A nanobody against a Chloracidobacterium FeoA domain protein

The starting design was a 122-residue nanobody modelled against a FeoA domain protein from Chloracidobacterium. Every structure and binding effect described here was predicted by computer, and none was measured in a laboratory.

The target sequence: MKRWLAALRPSSATSATPQTLADVPAGERVRVRRLLDMDGAETLRERGLCETSEVRVIADGDPLVCSVLGVRMTLNRHTAQGILVERLP

The starting nanobody: QVQLQESGGGLVQPGGSLRLSCSASGSFRFILLGGWYRQALGKQRELVANIGSGGSTNYIDSVKGRFTISRDNAKNMVYLQMNSLKPEDTAVYFCNAVVLYPDSDWDYEKYWGQGTQVTVSS

Predicted starting complex, target first:
């Protein structure tokens, strides 16, 4: 029974480890899956950083620099820790 | 459900050290984001430090160089090593954890501990 249910689950979802944006190395592309409930989340959505957005990390330091919809954004690390992402191939 | 249990608070002289521990137990996949907040008497709760699932850390400026957040994923523990303590560090310290539900990549919930008092004598 459990083996059969495991076979039905998409392998990418089973093998993937969700990360925060702050955990993504520079040069990598990610897709935003959740904005954790935090101060400023609505402002991020208004700037185009919302669920399903593709993001490329430009600099992974403090601050984090990323590209969203072709626009560079600077995020402090606390904010980047509030953005749950999926790595893109 | 998930429970957070804090330990390690207490009374300490200025310049001293304390290590806070937070144990997460219950039904969850893992801790996505672990953190420590503090609330001094008459003030709002403020972030002290966060640590992500990949080990990324963040600190407020007033504790940089003195406090170190760390985690042990196998034990579901989050730690705050507090060195060079000052009277202004006196507060109730709260563990916060954002955890993923079992068998979910994207469903999460936030939990708070009950707090542990840290008092630095002046």
């Amino acid at each position: 029974m459990k083996r059969w249910l495991a076979a039905l689950r998409p392998s990418s979802a089973t093998s993937a480890t969700p990360q925060t944006l702050a955990d993504v190395p520079a040069g990598e592309r990610v897709r935003v899956r959740r904005l954790l409930d935090m101060d400023g989340a609505e402002t991020l959505r208004e700037r185009g950083l919302c669920e399903t957005s593709e993001v490329r990390v430009i600099a992974d330091g403090d601050p984090l620099v990323c590209s969203v919809l072709g626009v560079r954004m600077t995020l402090n690390r606390h904010t980047a820790q509030g953005i749950l992402v999926e790595r893109l191939p | 459900q998930v429970q957070l249990q804090e330990s390690g608070g207490g009374l300490v002289q200025p310049g001293g050290s304390l290590r806070l521990s937070c144990s997460a137990s219950g039904s969850f996949r893992f801790i996505l984001l672990g953190g420590w907040y503090r609330q001094a008497l008459g003030k709002q709760r403020e972030l002290v430090a966060n640590i992500g699932s990949g080990g990324s850390t963040n600190y407020i400026d007033s504790v940089k160089g003195r406090f170190t957040i760390s985690r042990d994923n196998a034990k579901n523990m989050v730690y705050l090593q507090m060195n060079s303590l000052k009277p202004e560090d006196t507060a109730v310290y709260f563990c916060n954890a954002v955890v993923l539900y079992p068998d979910s990549d994207w469903d999460y919930e936030k939990y708070w501990g009950q707090g542990t008092q840290v008092t630095v004598s002046s």

Residues are numbered sequentially along each chain, without an antibody numbering scheme. The nanobody used all three binding loops. CDR1 lay against target P18, Q19, T20, Q81 and L84. CDR2 hydrogen-bonded to the helical target residues D23, R77 and Q81, while framework residue L47 rested on target H78. CDR3 covered the target strands around R34 and L84, and its D107 formed a salt bridge with R34. Each variant was compared with the template, meaning the best design up to that point.

We begin in CDR3 with W106Y. The tryptophan lay across target P18, R33, L84, V85 and E86, with a backbone hydrogen bond to R34. The change was predicted to be deleterious. The variant could not be placed reliably on the target, so its contacts are unknown. Tyrosine is aromatic too, but its single ring probably could not cover a patch that the larger indole spanned.

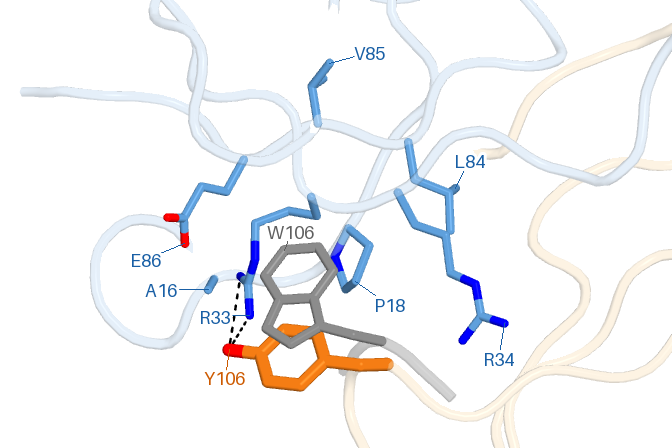
W106Y with target P18, R33, R34, L84, V85 and E86, showing the old side chain in gray, the new one in orange and target residues in blue. The close-ups each come from a single predicted structure, whose polar contacts are dashed; a bond that most other predictions lack is treated as absent in the text.

In CDR2, S56D replaced a serine that sat against target A22 and D23, hydrogen-bonding to D23 through its side chain and to D23 and Q81 through its backbone. Predicted binding was weaker, and no trustworthy binding position emerged. Aspartate would put a negative charge next to target D23 while removing a hydrogen-bond donor, a likely source of trouble.

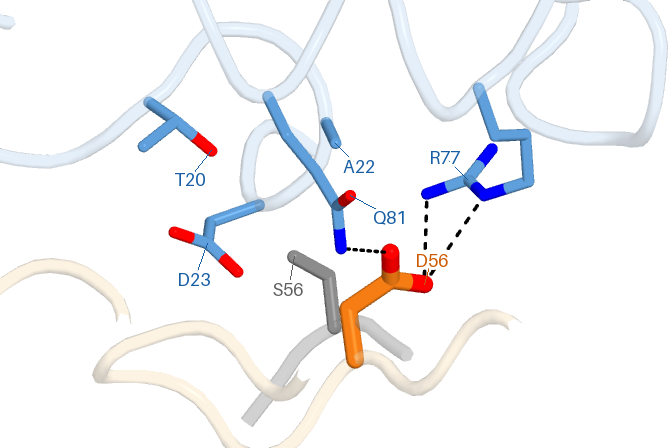
S56D with target A22, D23, R77 and Q81.

G52Y, in the same loop, put an aromatic ring on a glycine that only grazed target D23 and Q81. This was predicted to be strongly deleterious, and the model settled on no dependable arrangement. A lightly contacting glycine need not mark empty space. Here the loop probably ran too close to the target to admit a ring, or needed glycine to hold its shape.

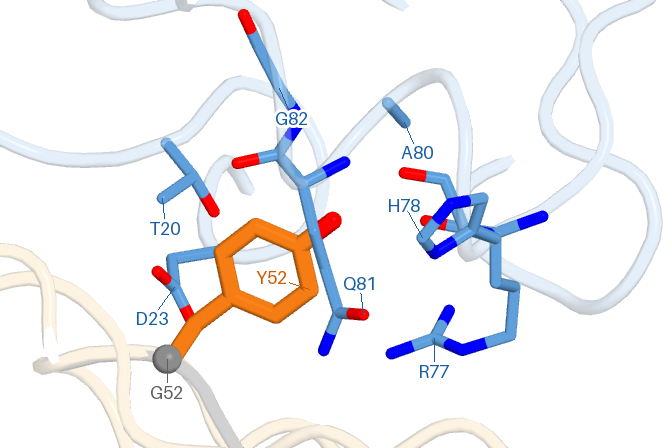
G52Y laid onto the template's pose, with target D23, R77, H78 and Q81.

Back in CDR3, Y108R exchanged a tyrosine that leaned on target R34 and L36 and hydrogen-bonded to the backbone of D37. Predicted binding was much weaker, again without a reliable placement. Arginine would take a ring away from the hydrophobic L36 and bring positive charge close to R34, and either could explain the loss.

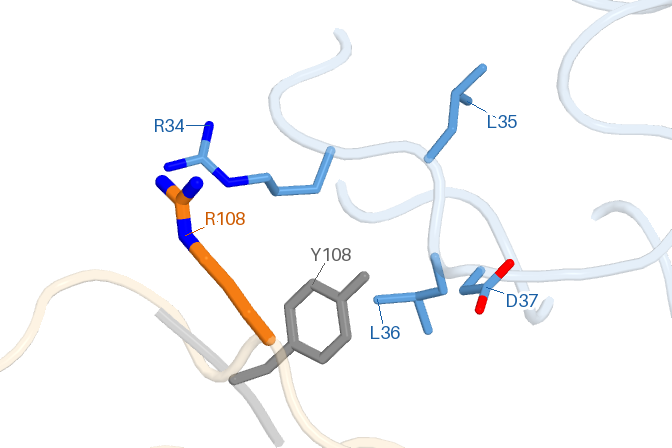
Y108R laid onto the template's pose, with target R34, L35, L36 and D37.

T57R changed a CDR2 residue whose link to the target was a backbone hydrogen bond with R77. It was predicted to be neutral. The arginine merely brushed target R77 and Q81, and that bond disappeared. In CDR3, V98 lost target L36, and W106 and Y108 lost contacts with R34. The contacts do not explain why those losses cost so little. The template stayed as it was.

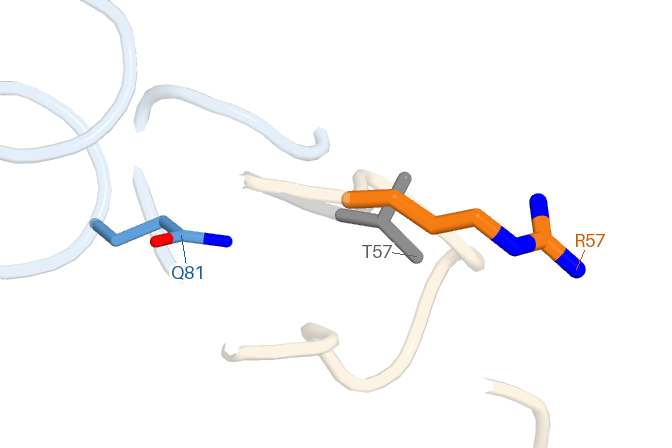
T57R with target Q81.

S104A removed the hydroxyl from a CDR3 serine that had no lasting contact with the target. Predicted binding was essentially unchanged. Alanine made no stable contact either, although binder W106 slipped away from target V85. The hydroxyl seemed to contribute little, and the change was not kept.

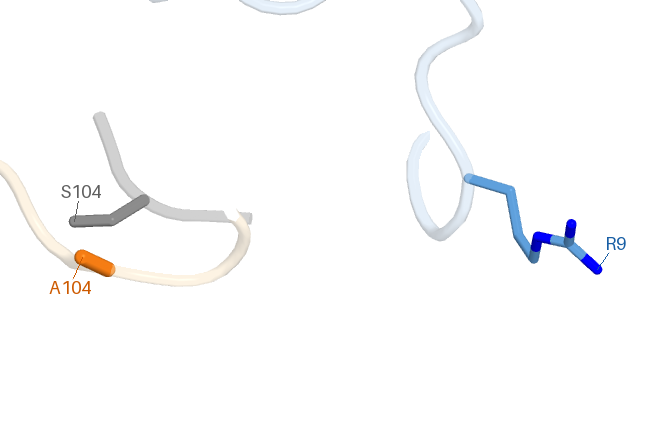
S104A with target R9.

S56T added a methyl group to the CDR2 serine beside target A22 and D23. The prediction was neutral, so serine remained. Threonine preserved the hydrogen bonds to target D23 and Q81, added one to the backbone of A22 and reached R77, while binder W106 lost its backbone bond to R34. Taken with the aspartate variant, this suggested that the position suits a small, uncharged side chain with a hydroxyl.

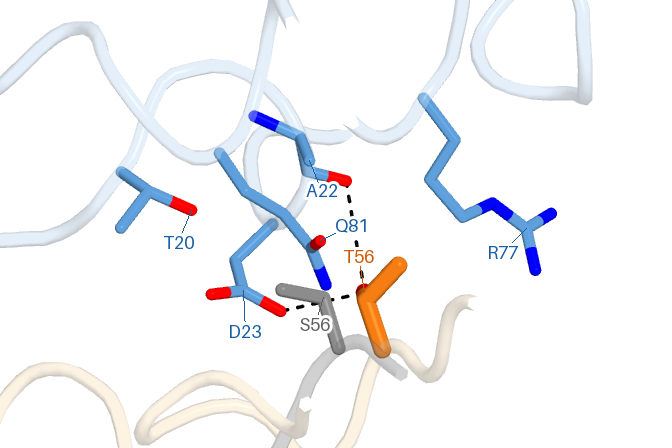
S56T with target A22, D23, R77 and Q81.

In CDR1, F30R replaced a phenylalanine resting on target P18. Predicted binding stayed about level, and the change was not adopted. Arginine only skimmed target T17 and P18. Rings often stack well on proline, but this contact was apparently dispensable, perhaps because binder L100 and W106 also covered P18.

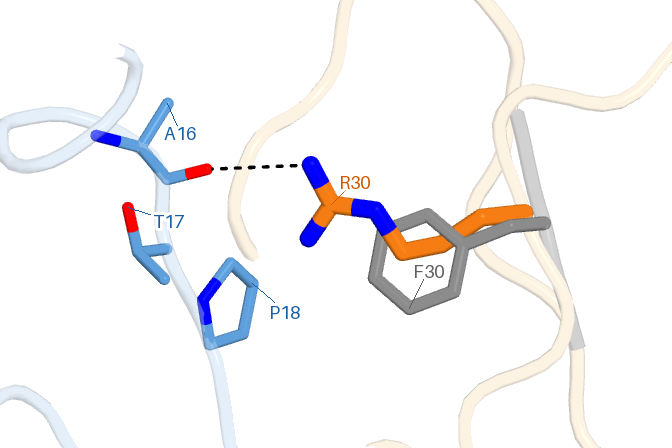
F30R with target A16, T17 and P18.

D105G stripped the side chain from a CDR3 aspartate in glancing contact with target A13, A16 and P18. This too was predicted to be neutral. Glycine held no persistent contact, which suggested that the aspartate had offered little in this template. The template kept its aspartate.

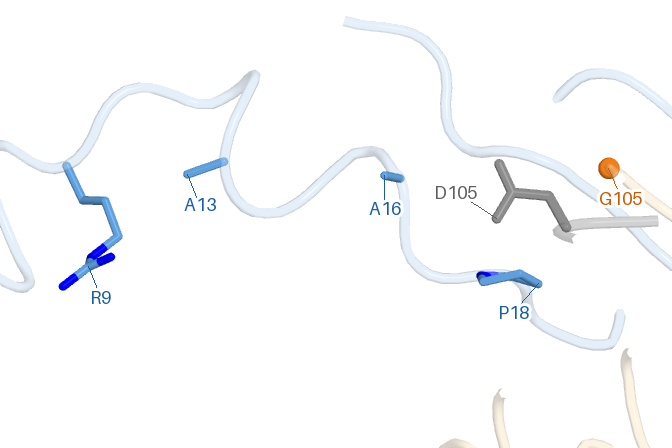
D105G with target A13, A16 and P18.

I51T made a CDR2 residue smaller and more polar, at a spot where isoleucine just reached target Q81. There was no clear difference in predicted binding. Threonine was equally marginal, and binder S56 lost its backbone bond to target Q81. Neither side chain seemed to engage the target much, and the template was unchanged.

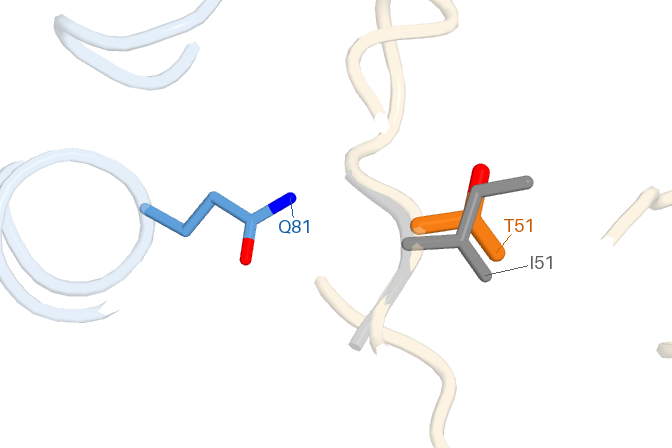
I51T with target Q81.

Next door, N50Q lengthened an asparagine that made only faint contact with target H78 and Q81. The change was predicted to be beneficial. Glutamine hydrogen-bonded to target H78, and binder S56 gained a hydrogen bond to Q81. The extra methylene probably carried the same amide group far enough to find a partner. This variant became the template.

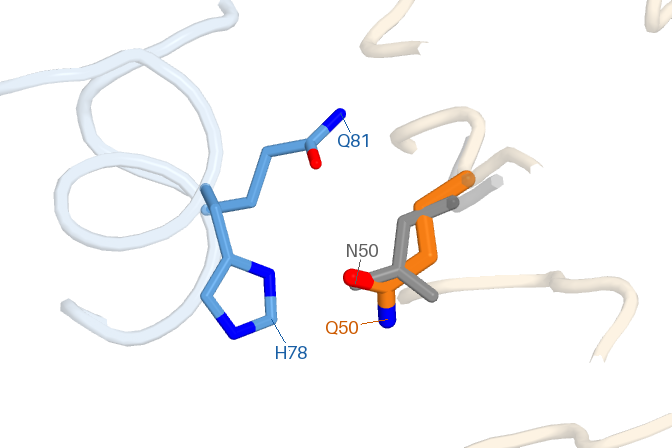
N50Q with target H78 and Q81.

On that background, L32I swapped a CDR1 leucine lying against target Q19, T20 and L84 for its isomer. Predicted binding was stronger. Isoleucine kept target Q19 and L84 and traded T20 for P18. Around it, binder R29 came to rest on target P18, Q50 hydrogen-bonded to Q81, and S53 to the backbone of T20. Branching closer to the backbone may have seated CDR1 and its neighbor CDR2 more snugly. The template now carried L32I/N50Q.

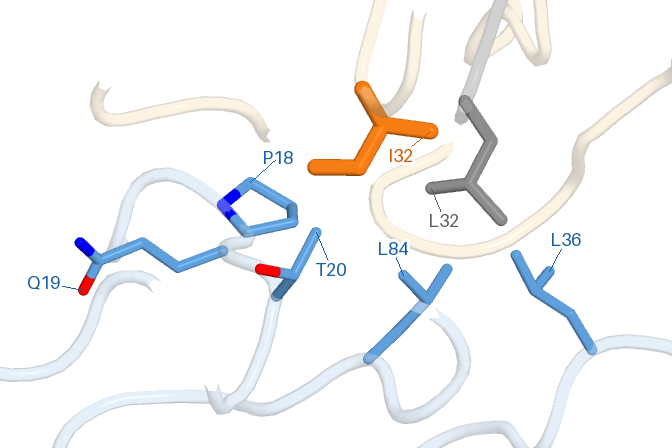
L32I with target P18, Q19, T20 and L84.

G54Y added a ring to a CDR2 glycine whose backbone hydrogen-bonded to target D23. The variant was predicted to be deleterious. Tyrosine kept that bond, lay against target T17, Q19 and D23, and hydrogen-bonded to the backbone of T14. Binder Q50 also drew closer to target Q81. However, binder R29 lost target P18, I32 lost Q19, and S53 shifted its bond from the backbone of T20 to that of P18. The ring may have won its contacts by disturbing a better arrangement nearby, so a residue that touches more need not make a better design.

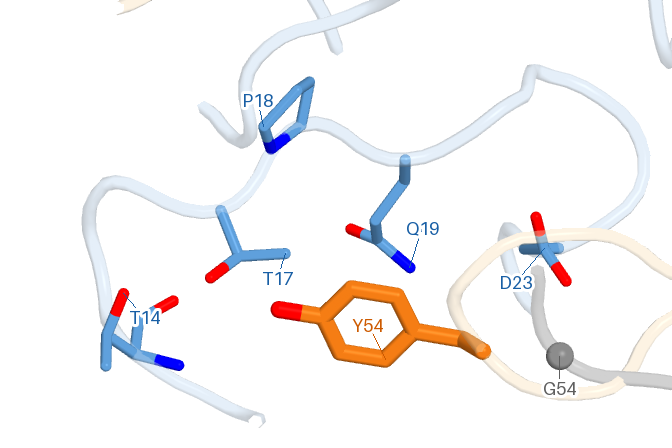
G54Y with target T14, T17, P18, Q19 and D23.

N58S shortened a CDR2 asparagine that by now lay against both R77 and H78 of the target. Here the prediction was beneficial. Serine retained both contacts and hydrogen-bonded to target Q81, while binder Q50 gained a backbone bond to that same glutamine. The smaller side chain probably let the loop settle against the helix with its hydroxyl well placed. The template became L32I/N50Q/N58S.

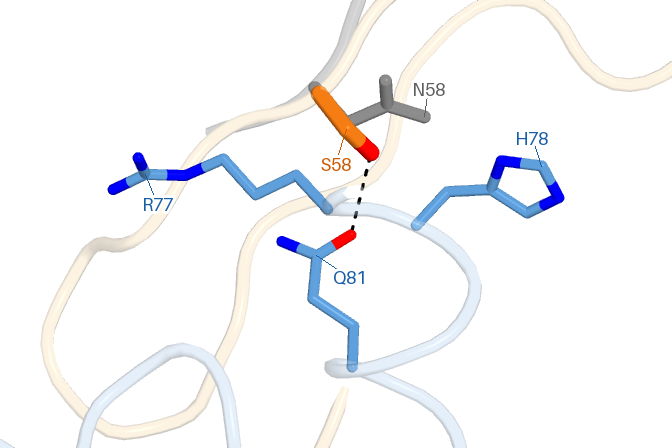
N58S with target R77, H78 and Q81.

I32L restored the original leucine in CDR1, where isoleucine was touching target P18, Q19 and L84. Predicted binding came out weaker, and isoleucine stayed. Leucine reached target P18 and L84 but not Q19, and binder W106 no longer rested against R34. Isoleucine had thus been preferred in both backgrounds. Since the isomers are alike in size and hydrophobicity, shape was the likely reason.

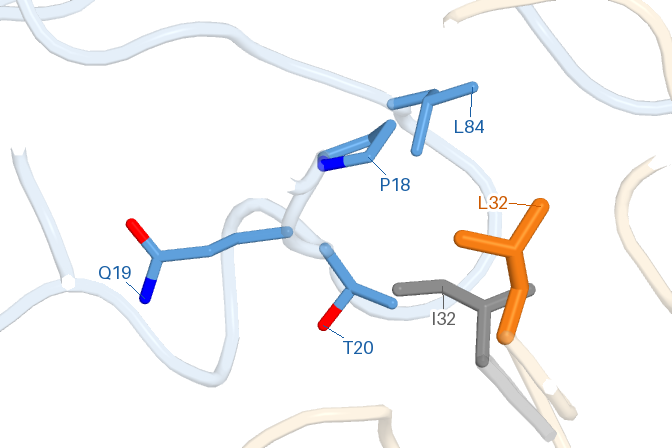
I32L with target P18, Q19, T20 and L84.

Y108F removed the hydroxyl from the CDR3 tyrosine, which in this template rested only on target L36. The effect was predicted to be neutral, and tyrosine was retained. Phenylalanine lay against target R34 and L36, and binder K110 moved its hydrogen bond from the backbone of D37 to that of L36. Alongside the arginine variant, this suggested that an uncharged ring mattered more than the hydroxyl.

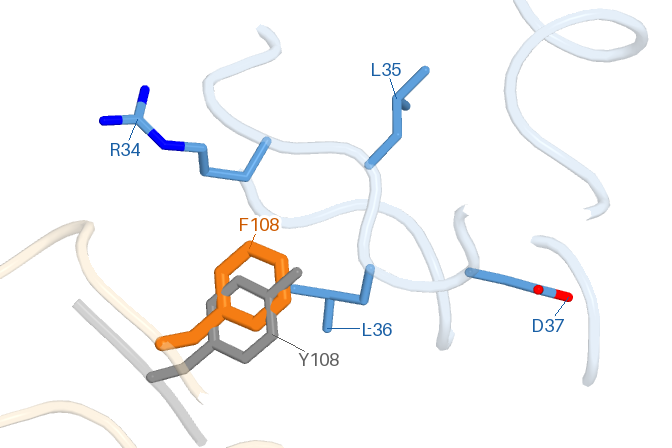
Y108F with target R34, L35, L36 and D37.

The best design overall was L32I/N50Q/N58S. Its predicted binding was much stronger than that of the starting design, although the modelled interface was only moderately certain.

Its sequence: QVQLQESGGGLVQPGGSLRLSCSASGSFRFIILGGWYRQALGKQRELVAQIGSGGSTSYIDSVKGRFTISRDNAKNMVYLQMNSLKPEDTAVYFCNAVVLYPDSDWDYEKYWGQGTQVTVSS

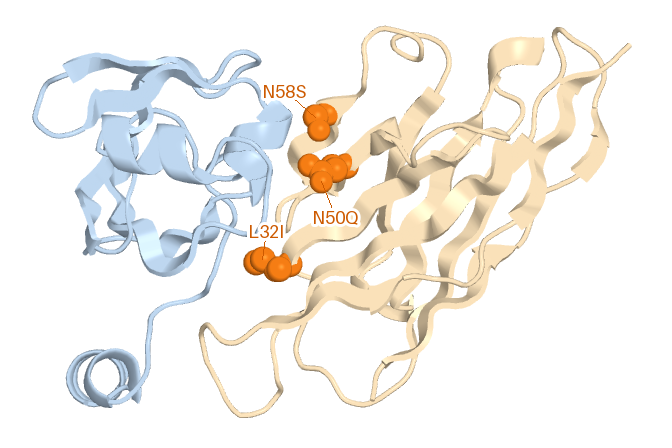
The whole final complex, with the target in pale blue, the binder in pale orange and the side chains that differ from the start as orange spheres.

So what does this target want? On its strand side, the predictions favor large, uncharged rings: tryptophan at binder position 106, spanning target P18, R33, R34 and L84 to E86, and tyrosine or phenylalanine at 108, against target L36. Binder D107 kept its salt bridge to target R34, though it was never varied. Against target P18, Q19 and L84, the predictions favor isoleucine over leucine at binder position 32.

On the helical side, they favor a compact CDR2 rich in hydrogen bonds to target D23 and Q81. That means glutamine at binder position 50, serine or threonine at 56, and serine at 58. In the final model, Q50, S56 and S58 all converged on target Q81. Binder positions 30, 51, 57, 104 and 105 tolerated the changes tried but gained nothing from them. The predictions argue against bulky rings in place of binder G52 or G54, a smaller ring at 106, and like charges brought together, whether aspartate at 56 beside target D23 or arginine at 108 beside target R34.